Student: What is the target, and where does the binder sit?

Tutor: It is a Streptomyces S-adenosylmethionine tRNA ribosyltransferase, possibly just one domain. The site combines arginine-rich helices, a strand, and loops containing glycine and proline.

Student: Here is the target: MTGRHLEQAILNLLERRGPTATICPSDAARAVYQGDDDGWRDLMEPTRRAARRLVATGEVEVTRGGRAVDPAGARGPVRIRRARRPTTRADGASA

And the starting minibinder: SIEKLVEDFLKSKEYKKFLKLDKKRAKKFKKLAKETLKAKTIGEVYDLYIENTDAYADIPGINGNPKIEEFMFRLYDERAKKIQ

Folding the sequences together gives this model.
């Protein structure tokens, strides 16, 4: 349940910020967390796992310095972005 | 050097574009980047990274810019290496 909420938060943030936007895992953790303290930090590891699941499904990529990386092995900050789709012809409406 | 990394970015067309789009947030970005040069713990470096990326998270054309993201990553990485 919590992992699915974090996956949805990632996808929602990417959608709302635009097709080329990226987010930090902390953005999704803070969006799900309902406190006014720093307790969102406890959601960071679950958020990394949620991002990994979305990478495995092909929905997002995790990048470090602009290059795709495995979120399990990455040290330091990473960005999450929508993965490129196999077919780009459907994107004619987005231009 | 990490100081040169920051200086070079502040001369870049990416920063100048940011400055034209939103002068206050671009100046905050610059201030936070310079504070990162003085950070003394890995946690502090990461917190400054979050605060800095928050400052432009909702600005189209700045969020998602690969050169800005590369700069932010390298700033973190270079400072963190000096602390270790």
């Amino acid at each position: 349940m919590t992992g699915r909420h974090l996956e949805q938060a990632i996808l929602n943030l990417l959608e709302r910020r635009g097709p080329t936007a990226t987010i930090c895992p902390s953005d999704a953790a803070r969006a799900v967390y309902q406190g006014d303290d720093d307790g969102w930090r406890d959601l960071m590891e679950p958020t990394r796992r949620a991002a990994r699941r979305l990478v495995a499904t092909g929905e997002v990529e995790v990048t470090r310095g602009g290059r795709a990386v495995d979120p399990a092995g990455a040290r330091g900050p990473v960005r999450i972005r929508r993965a490129r789709r196999p077919t780009t012809r459907a994107d004619g409406a987005s231009a | 050097s990490i100081e040169k990394l920051v200086e070079d970015f502040l001369k870049s067309k990416e920063y100048k574009k940011f400055l034209k789009l939103d002068k206050k947030r671009a100046k905050k970005f610059k201030k936070l980047a310079k504070e990162t040069l003085k950070a003394k713990t890995i946690g502090e470096v990461y917190d400054l990274y979050i605060e800095n990326t928050d400052a432009y998270a909702d600005i189209p054309g700045i969020n998602g810019n690969p050169k800005i993201e590369e700069f932010m990553f390298r700033l973190y990485d270079e400072r963190a290496k000096k602390i270790q």

Tutor: All structures and binding effects here come from computed models, not measurements. Each change is in the binder, and the partners it touches are the target's.

Student: What about histidine in place of Asn63 and leucine in place of Tyr76? Asn63 touches the target's Ala21 and hydrogen-bonds to the Thr22 backbone; Tyr76 rests on its Gly76 and Pro77.

Tutor: The pair is expected to hurt badly. No reliable pose emerges, so either change could be responsible.

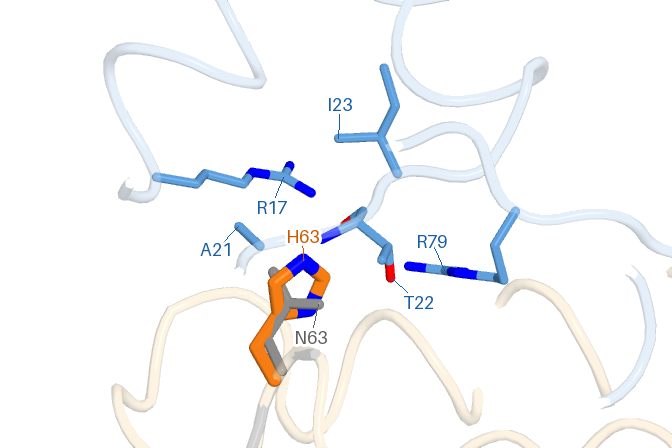
Histidine in place of Asn63, overlaid on the earlier pose near Ala21 and Thr22, with the old side chain gray, the new orange and target residues blue. Here and below, any dashes link polar atoms that lie close in one sampled model; the text counts only contacts that most of the models share.

Student: And phenylalanine in place of Tyr49, again with leucine in place of Tyr76? Tyr49 also lies against Pro77, and hydrogen-bonds to Arg79.

Tutor: This is predicted to be strongly deleterious, with no dependable pose. Both failures remove the ring at 76, suggesting that it matters.

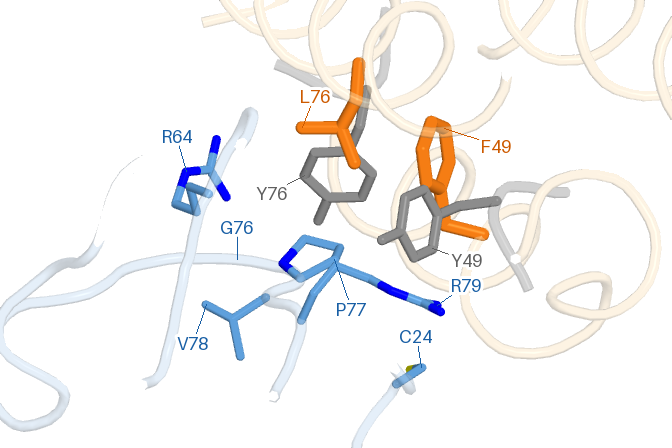
Phenylalanine in place of Tyr49 and leucine in place of Tyr76, near Gly76, Pro77 and Arg79.

Student: Take serine in place of Asp54 and aspartate in place of Ala57. Asp54 forms a salt bridge with the target's Arg30, near its like-charged Asp27; Ala57 grazes Arg17.

Tutor: Expect this to hurt greatly. Asp57 pairs with Arg17 but also nears Asp27, while Ser54 hardly reaches Arg30 and the binder's Tyr49 loses its hydrogen bond. The new bridge apparently cannot repay those losses.

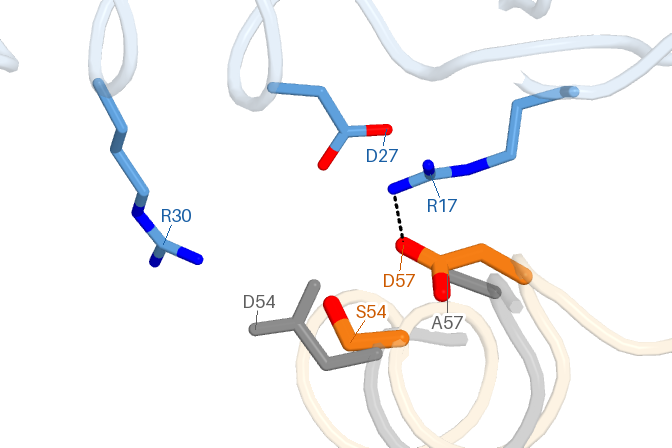
Serine in place of Asp54 and aspartate in place of Ala57, beside Arg17, Asp27 and Arg30.

Student: Suppose serine in place of Asp54 comes with tyrosine in place of Glu70, which has no steady partner?

Tutor: That mutant is also predicted to be highly deleterious. Ser54 hydrogen-bonds to Arg30, Tyr70 brushes Gly65, and Tyr49 again releases Arg79. A neutral hydrogen bond may be a poor substitute for a charge pair.

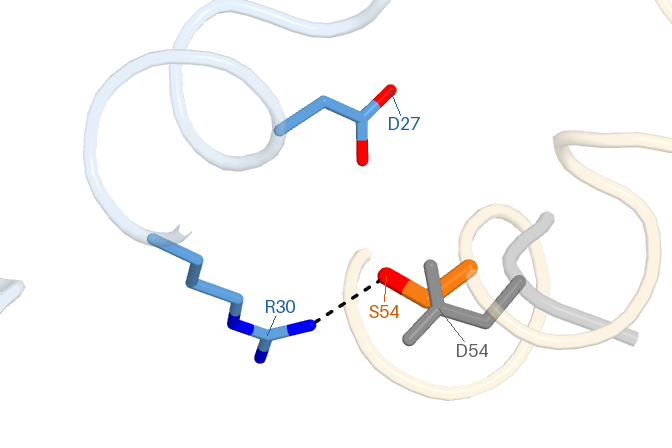
Serine in place of Asp54, beside Asp27 and Arg30.

Student: How about lysine in place of Gly43, which makes no lasting contact, and serine in place of Thr53, which skims Arg79?

Tutor: These are expected to help, and the mutant becomes the current lead. Its contacts don't explain why: Ser53 still only skims Arg79, and Lys43 sits near the target's positive Arg41. Lysine may steady the binder's helix better than glycine.

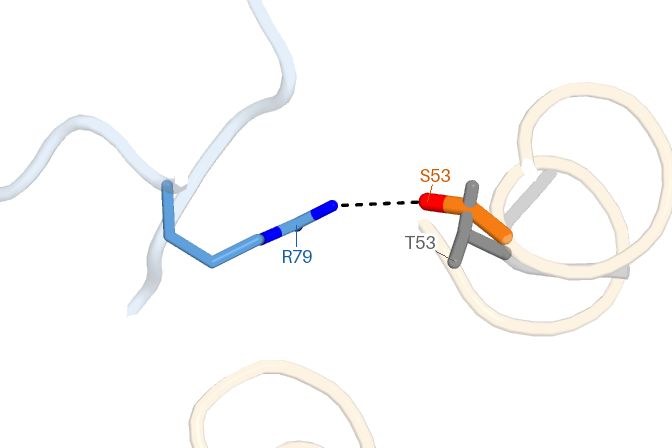
Serine in place of Thr53, beside Arg79.

Student: On that lead, what of valine in place of Tyr49, the partner of Pro77 and Arg79, and tyrosine in place of Phe73, which lies against the target's Arg64 and Gly65?

Tutor: The predicted effect is severely deleterious, leaving no trustworthy pose. Valine may be too short to cover Pro77, or the added hydroxyl may not fit.

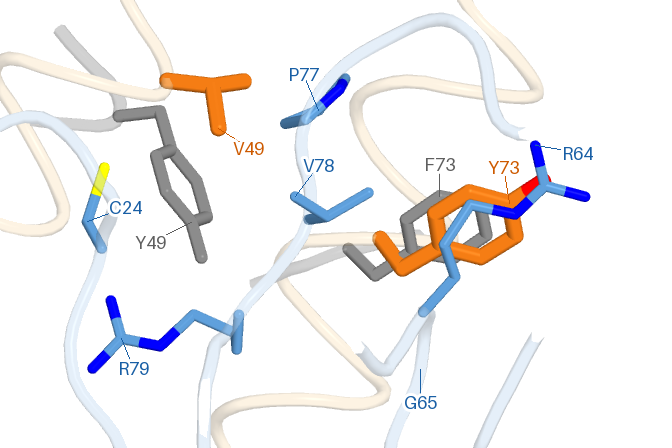
Valine in place of Tyr49 and tyrosine in place of Phe73, near Arg64, Gly65, Pro77 and Arg79.

Student: Consider glycine back in place of Lys43, near Arg41, and arginine in place of Glu69, which hydrogen-bonds to Thr22.

Tutor: Together they are expected to hurt considerably, and the pose becomes uncertain. Arginine would bring positive charge toward the target's Arg79, though the reversion may contribute too.

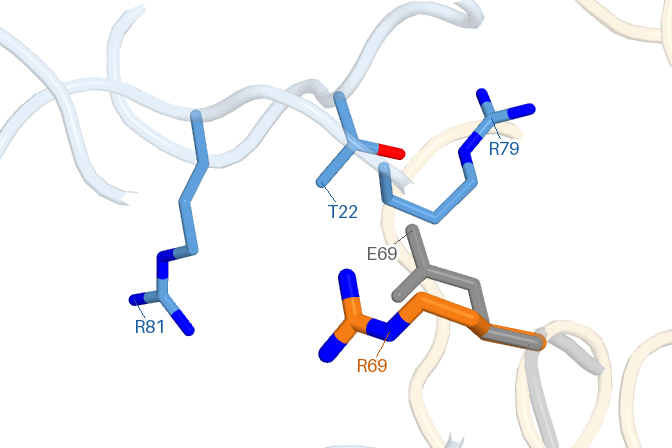
Arginine in place of Glu69, overlaid on the earlier pose near Thr22, Arg79 and Arg81.

Student: What about glutamine in place of both Glu69 and Phe73, the partners of Thr22 and the Arg64 loop respectively?

Tutor: That is predicted to be strongly deleterious. Both glutamines retain the packing, and the binder's Asp77 gains a salt bridge to Arg64, but the hydrogen bond from 69 to Thr22 disappears. The carboxylate may be important there.

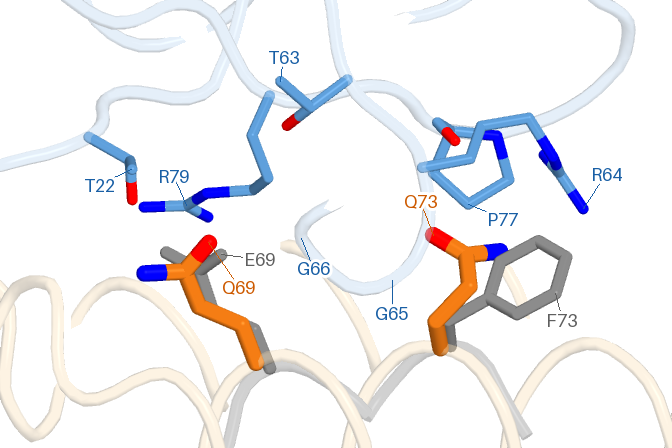
Glutamine in place of Glu69 and Phe73, near Thr22, Arg64, Gly65 and Arg79.

Student: And lysine in place of Ala57, which grazes Arg17, with threonine in place of Phe73, against Arg64 and Gly65?

Tutor: The prediction is beneficial, and both changes join the current lead. Thr73 keeps the packing and hydrogen-bonds to the Gly65 backbone, which glycine leaves accessible. Lys57 leans on Arg17, despite the positive charges of Arg17 and Arg30. The binder's Asp58 and Asp77 gain salt bridges to Arg17 and Arg64. These added polar contacts may explain the gain, but neither change can take sole credit.

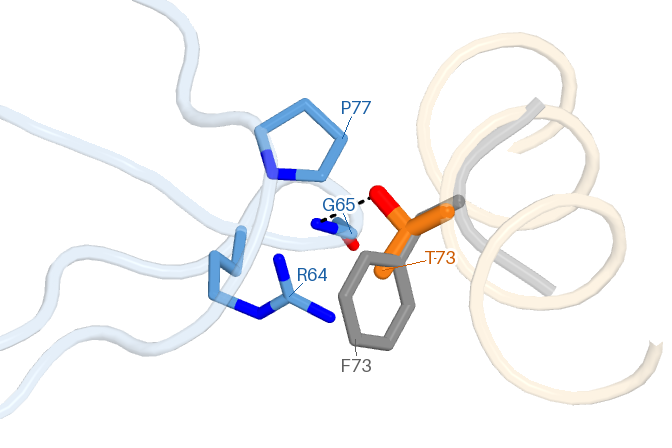
Threonine in place of Phe73, near Arg64, Gly65 and Pro77.

Student: Take aspartate in place of Glu14, which has no steady target contact, and phenylalanine in place of Tyr76, over Gly76 and Pro77.

Tutor: Binding is expected to be hurt substantially. Phe76 keeps Pro77 but loses the target's Gly76, so the hydroxyl may supply useful reach. Asp14 still has no partner, but could weaken its helix.

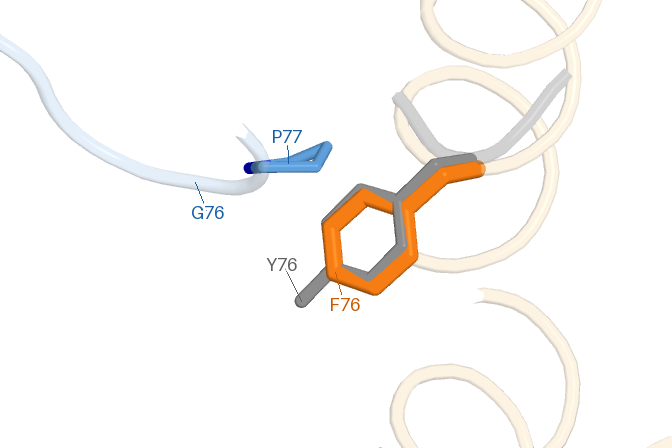
Phenylalanine in place of Tyr76, beside Gly76 and Pro77.

Student: What about tyrosine in place of both Glu70, which now touches Gly65, and Asp77, which pairs with Arg64?

Tutor: A strongly deleterious effect is predicted. Tyr77 meets the target's Arg64 and Pro77 and hydrogen-bonds to the Arg75 backbone, while Tyr70 only brushes Gly65. The bridges from 77 and the binder's Asp58 vanish, and added packing seemingly cannot replace them.

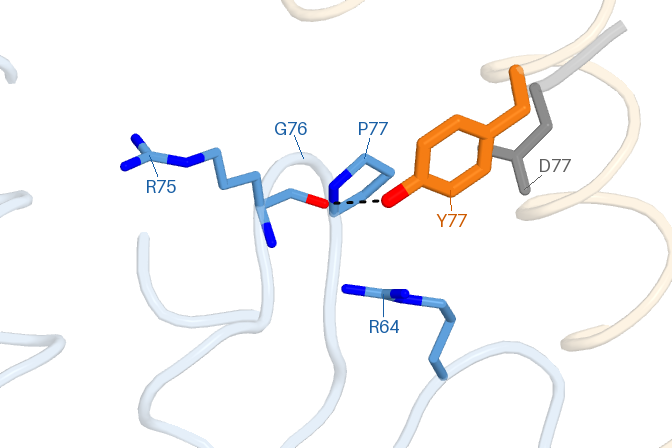
Tyrosine in place of Asp77, near Arg64, Arg75 and Pro77.

Student: And asparagine in place of Ser53, which now hydrogen-bonds to Arg79, with glycine in place of Asp54, the partner of Arg30?

Tutor: This is expected to hurt, though less than the earlier setbacks. Asn53 hydrogen-bonds to both Asp27 and Arg79, perhaps partly offsetting Gly54, which has no steady contact.

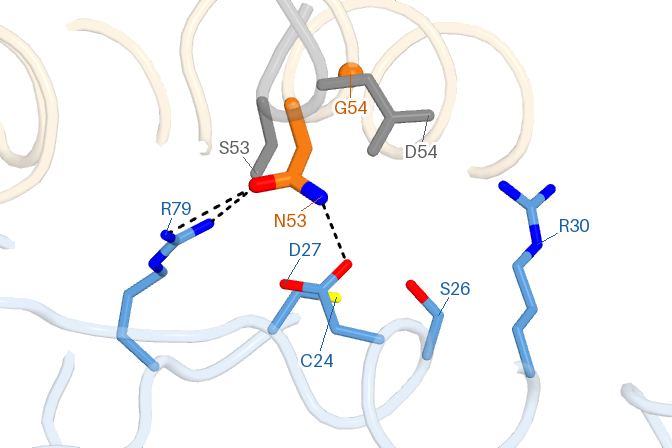
Asparagine in place of Ser53 and glycine in place of Asp54, near Asp27, Arg30 and Arg79.

Student: Suppose we put arginine in place of Tyr46, which rests on Pro77, and leucine in place of Asp54, paired with Arg30?

Tutor: They are predicted to be highly deleterious. Arg46 finds no lasting partner, Leu54 scarcely meets Asp27 or Arg30, and the binder's Asp58 loses Arg17. Giving up both ring packing and charge pairs is the likely cost.

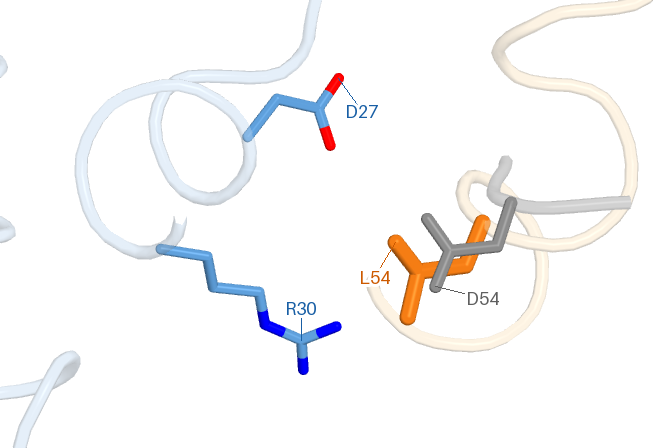
Leucine in place of Asp54, beside Asp27 and Arg30.

Student: What of asparagine in place of Asp54, opposite Arg30, and leucine in place of Glu69, which now bridges to Arg79 as well as bonding to Thr22?

Tutor: Removing both acids is expected to hurt greatly. Asn54 just grazes Arg30, and Leu69 merely leans on Arg79. The binder's Lys57 gains a backbone hydrogen bond to Arg17, but its Asp58, Asn63 and Thr73 lose contacts. Similar size without the charge seems insufficient.

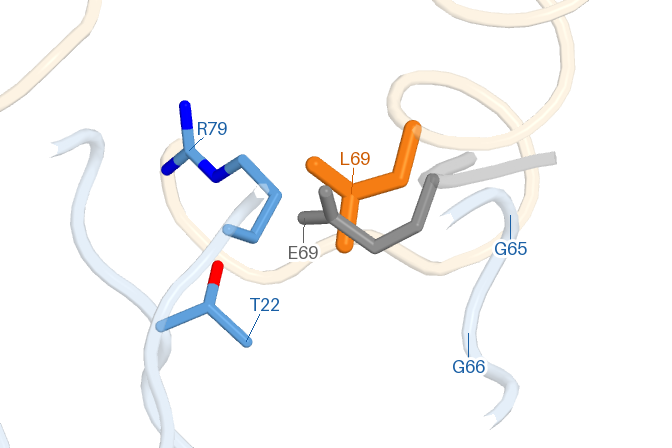
Leucine in place of Glu69, near Thr22, Gly65 and Arg79.

Student: Consider arginine in place of the binder's Gly64, lightly touching Thr20 and Thr22, and tyrosine in place of Glu70, against Gly65.

Tutor: The predicted result is severely deleterious, without a credible pose. Arginine may crowd the loop, though every mutant carrying Tyr70 fares poorly.

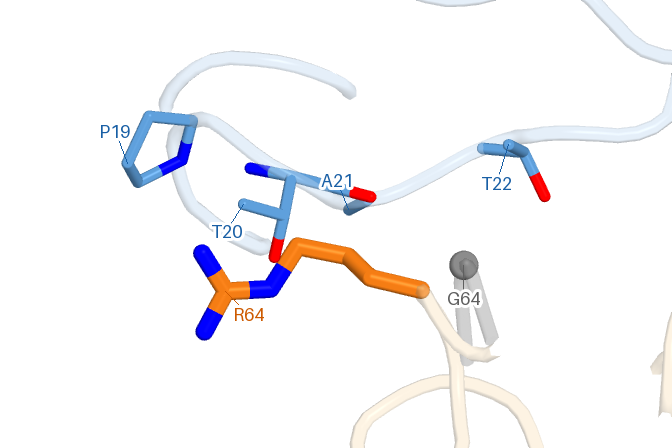
Arginine in place of Gly64, overlaid on the earlier pose near Thr20, Ala21 and Thr22.

Student: How about glutamate in place of Tyr49, on Pro77, and alanine in place of Glu69, which holds Thr22 and Arg79?

Tutor: These are expected to hurt badly, and no reliable pose is found. A new acid near Arg79 presumably cannot replace both the ring and the original acid.

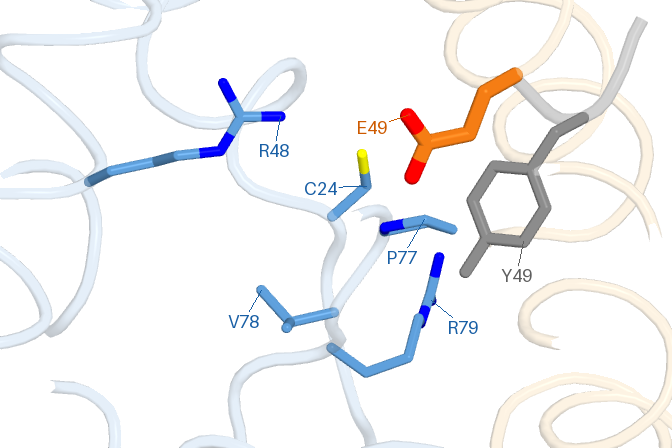
Glutamate in place of Tyr49, near Pro77 and Arg79.

Student: And asparagine in place of Glu70, against Gly65, with aspartate in place of Thr73, which touches Arg64 and bonds to the Gly65 backbone?

Tutor: This mutant is predicted to be deleterious, though less severely. Both positions keep their contacts, and Asp73 adds a salt bridge to Arg64, so the contacts leave the decline unexplained.

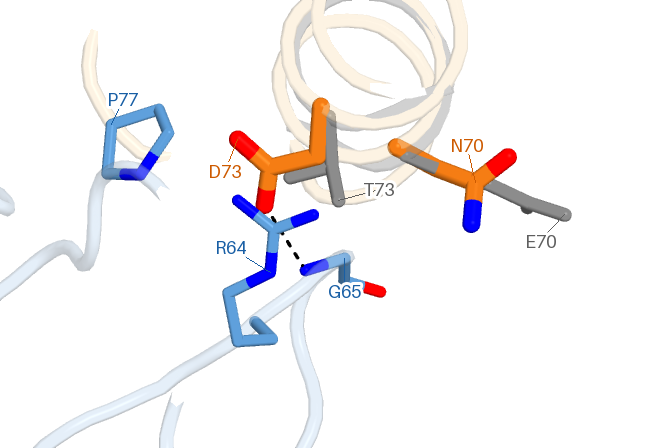
Asparagine in place of Glu70 and aspartate in place of Thr73, near Arg64 and Gly65.

Student: Which design comes out best?

Tutor: The current lead, carrying Lys43, Ser53, Lys57 and Thr73, has a confidently modelled interface and is predicted to bind far better than the start: SIEKLVEDFLKSKEYKKFLKLDKKRAKKFKKLAKETLKAKTIKEVYDLYIENSDAYKDIPGINGNPKIEEFMTRLYDERAKKIQ

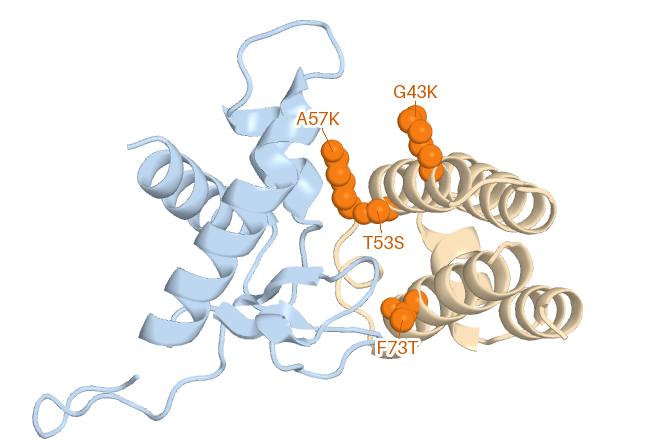
The final complex, with the target pale blue, the binder pale orange and the changed side chains as orange spheres.

Student: So what does this target want from a binder?

Tutor: The predictions favor acids facing its arginines: the binder's Asp47, Asp54, Asp58, Glu69 and Asp77 meet Arg41, Arg30, Arg17, Arg79 and Arg64, respectively. They also favor tyrosines at 46, 49 and 76 around the target's Pro77, where flat rings suit the proline ring. Ile50 supplies packing against the target's Ser26 and Trp40.

Small polar side chains suit the binder's Ser53, Asn63 and Thr73, which reach Arg79 and exposed loop backbone. Lysines at 43 and 57 are accommodated despite nearby arginines, and an extra salt bridge is no guarantee of improvement.

Avoid replacing the tyrosines, removing the acids at 54, 69 or 77, or adding bulk at 64 or 70. Because the changes come in pairs, each single-position preference remains an inference.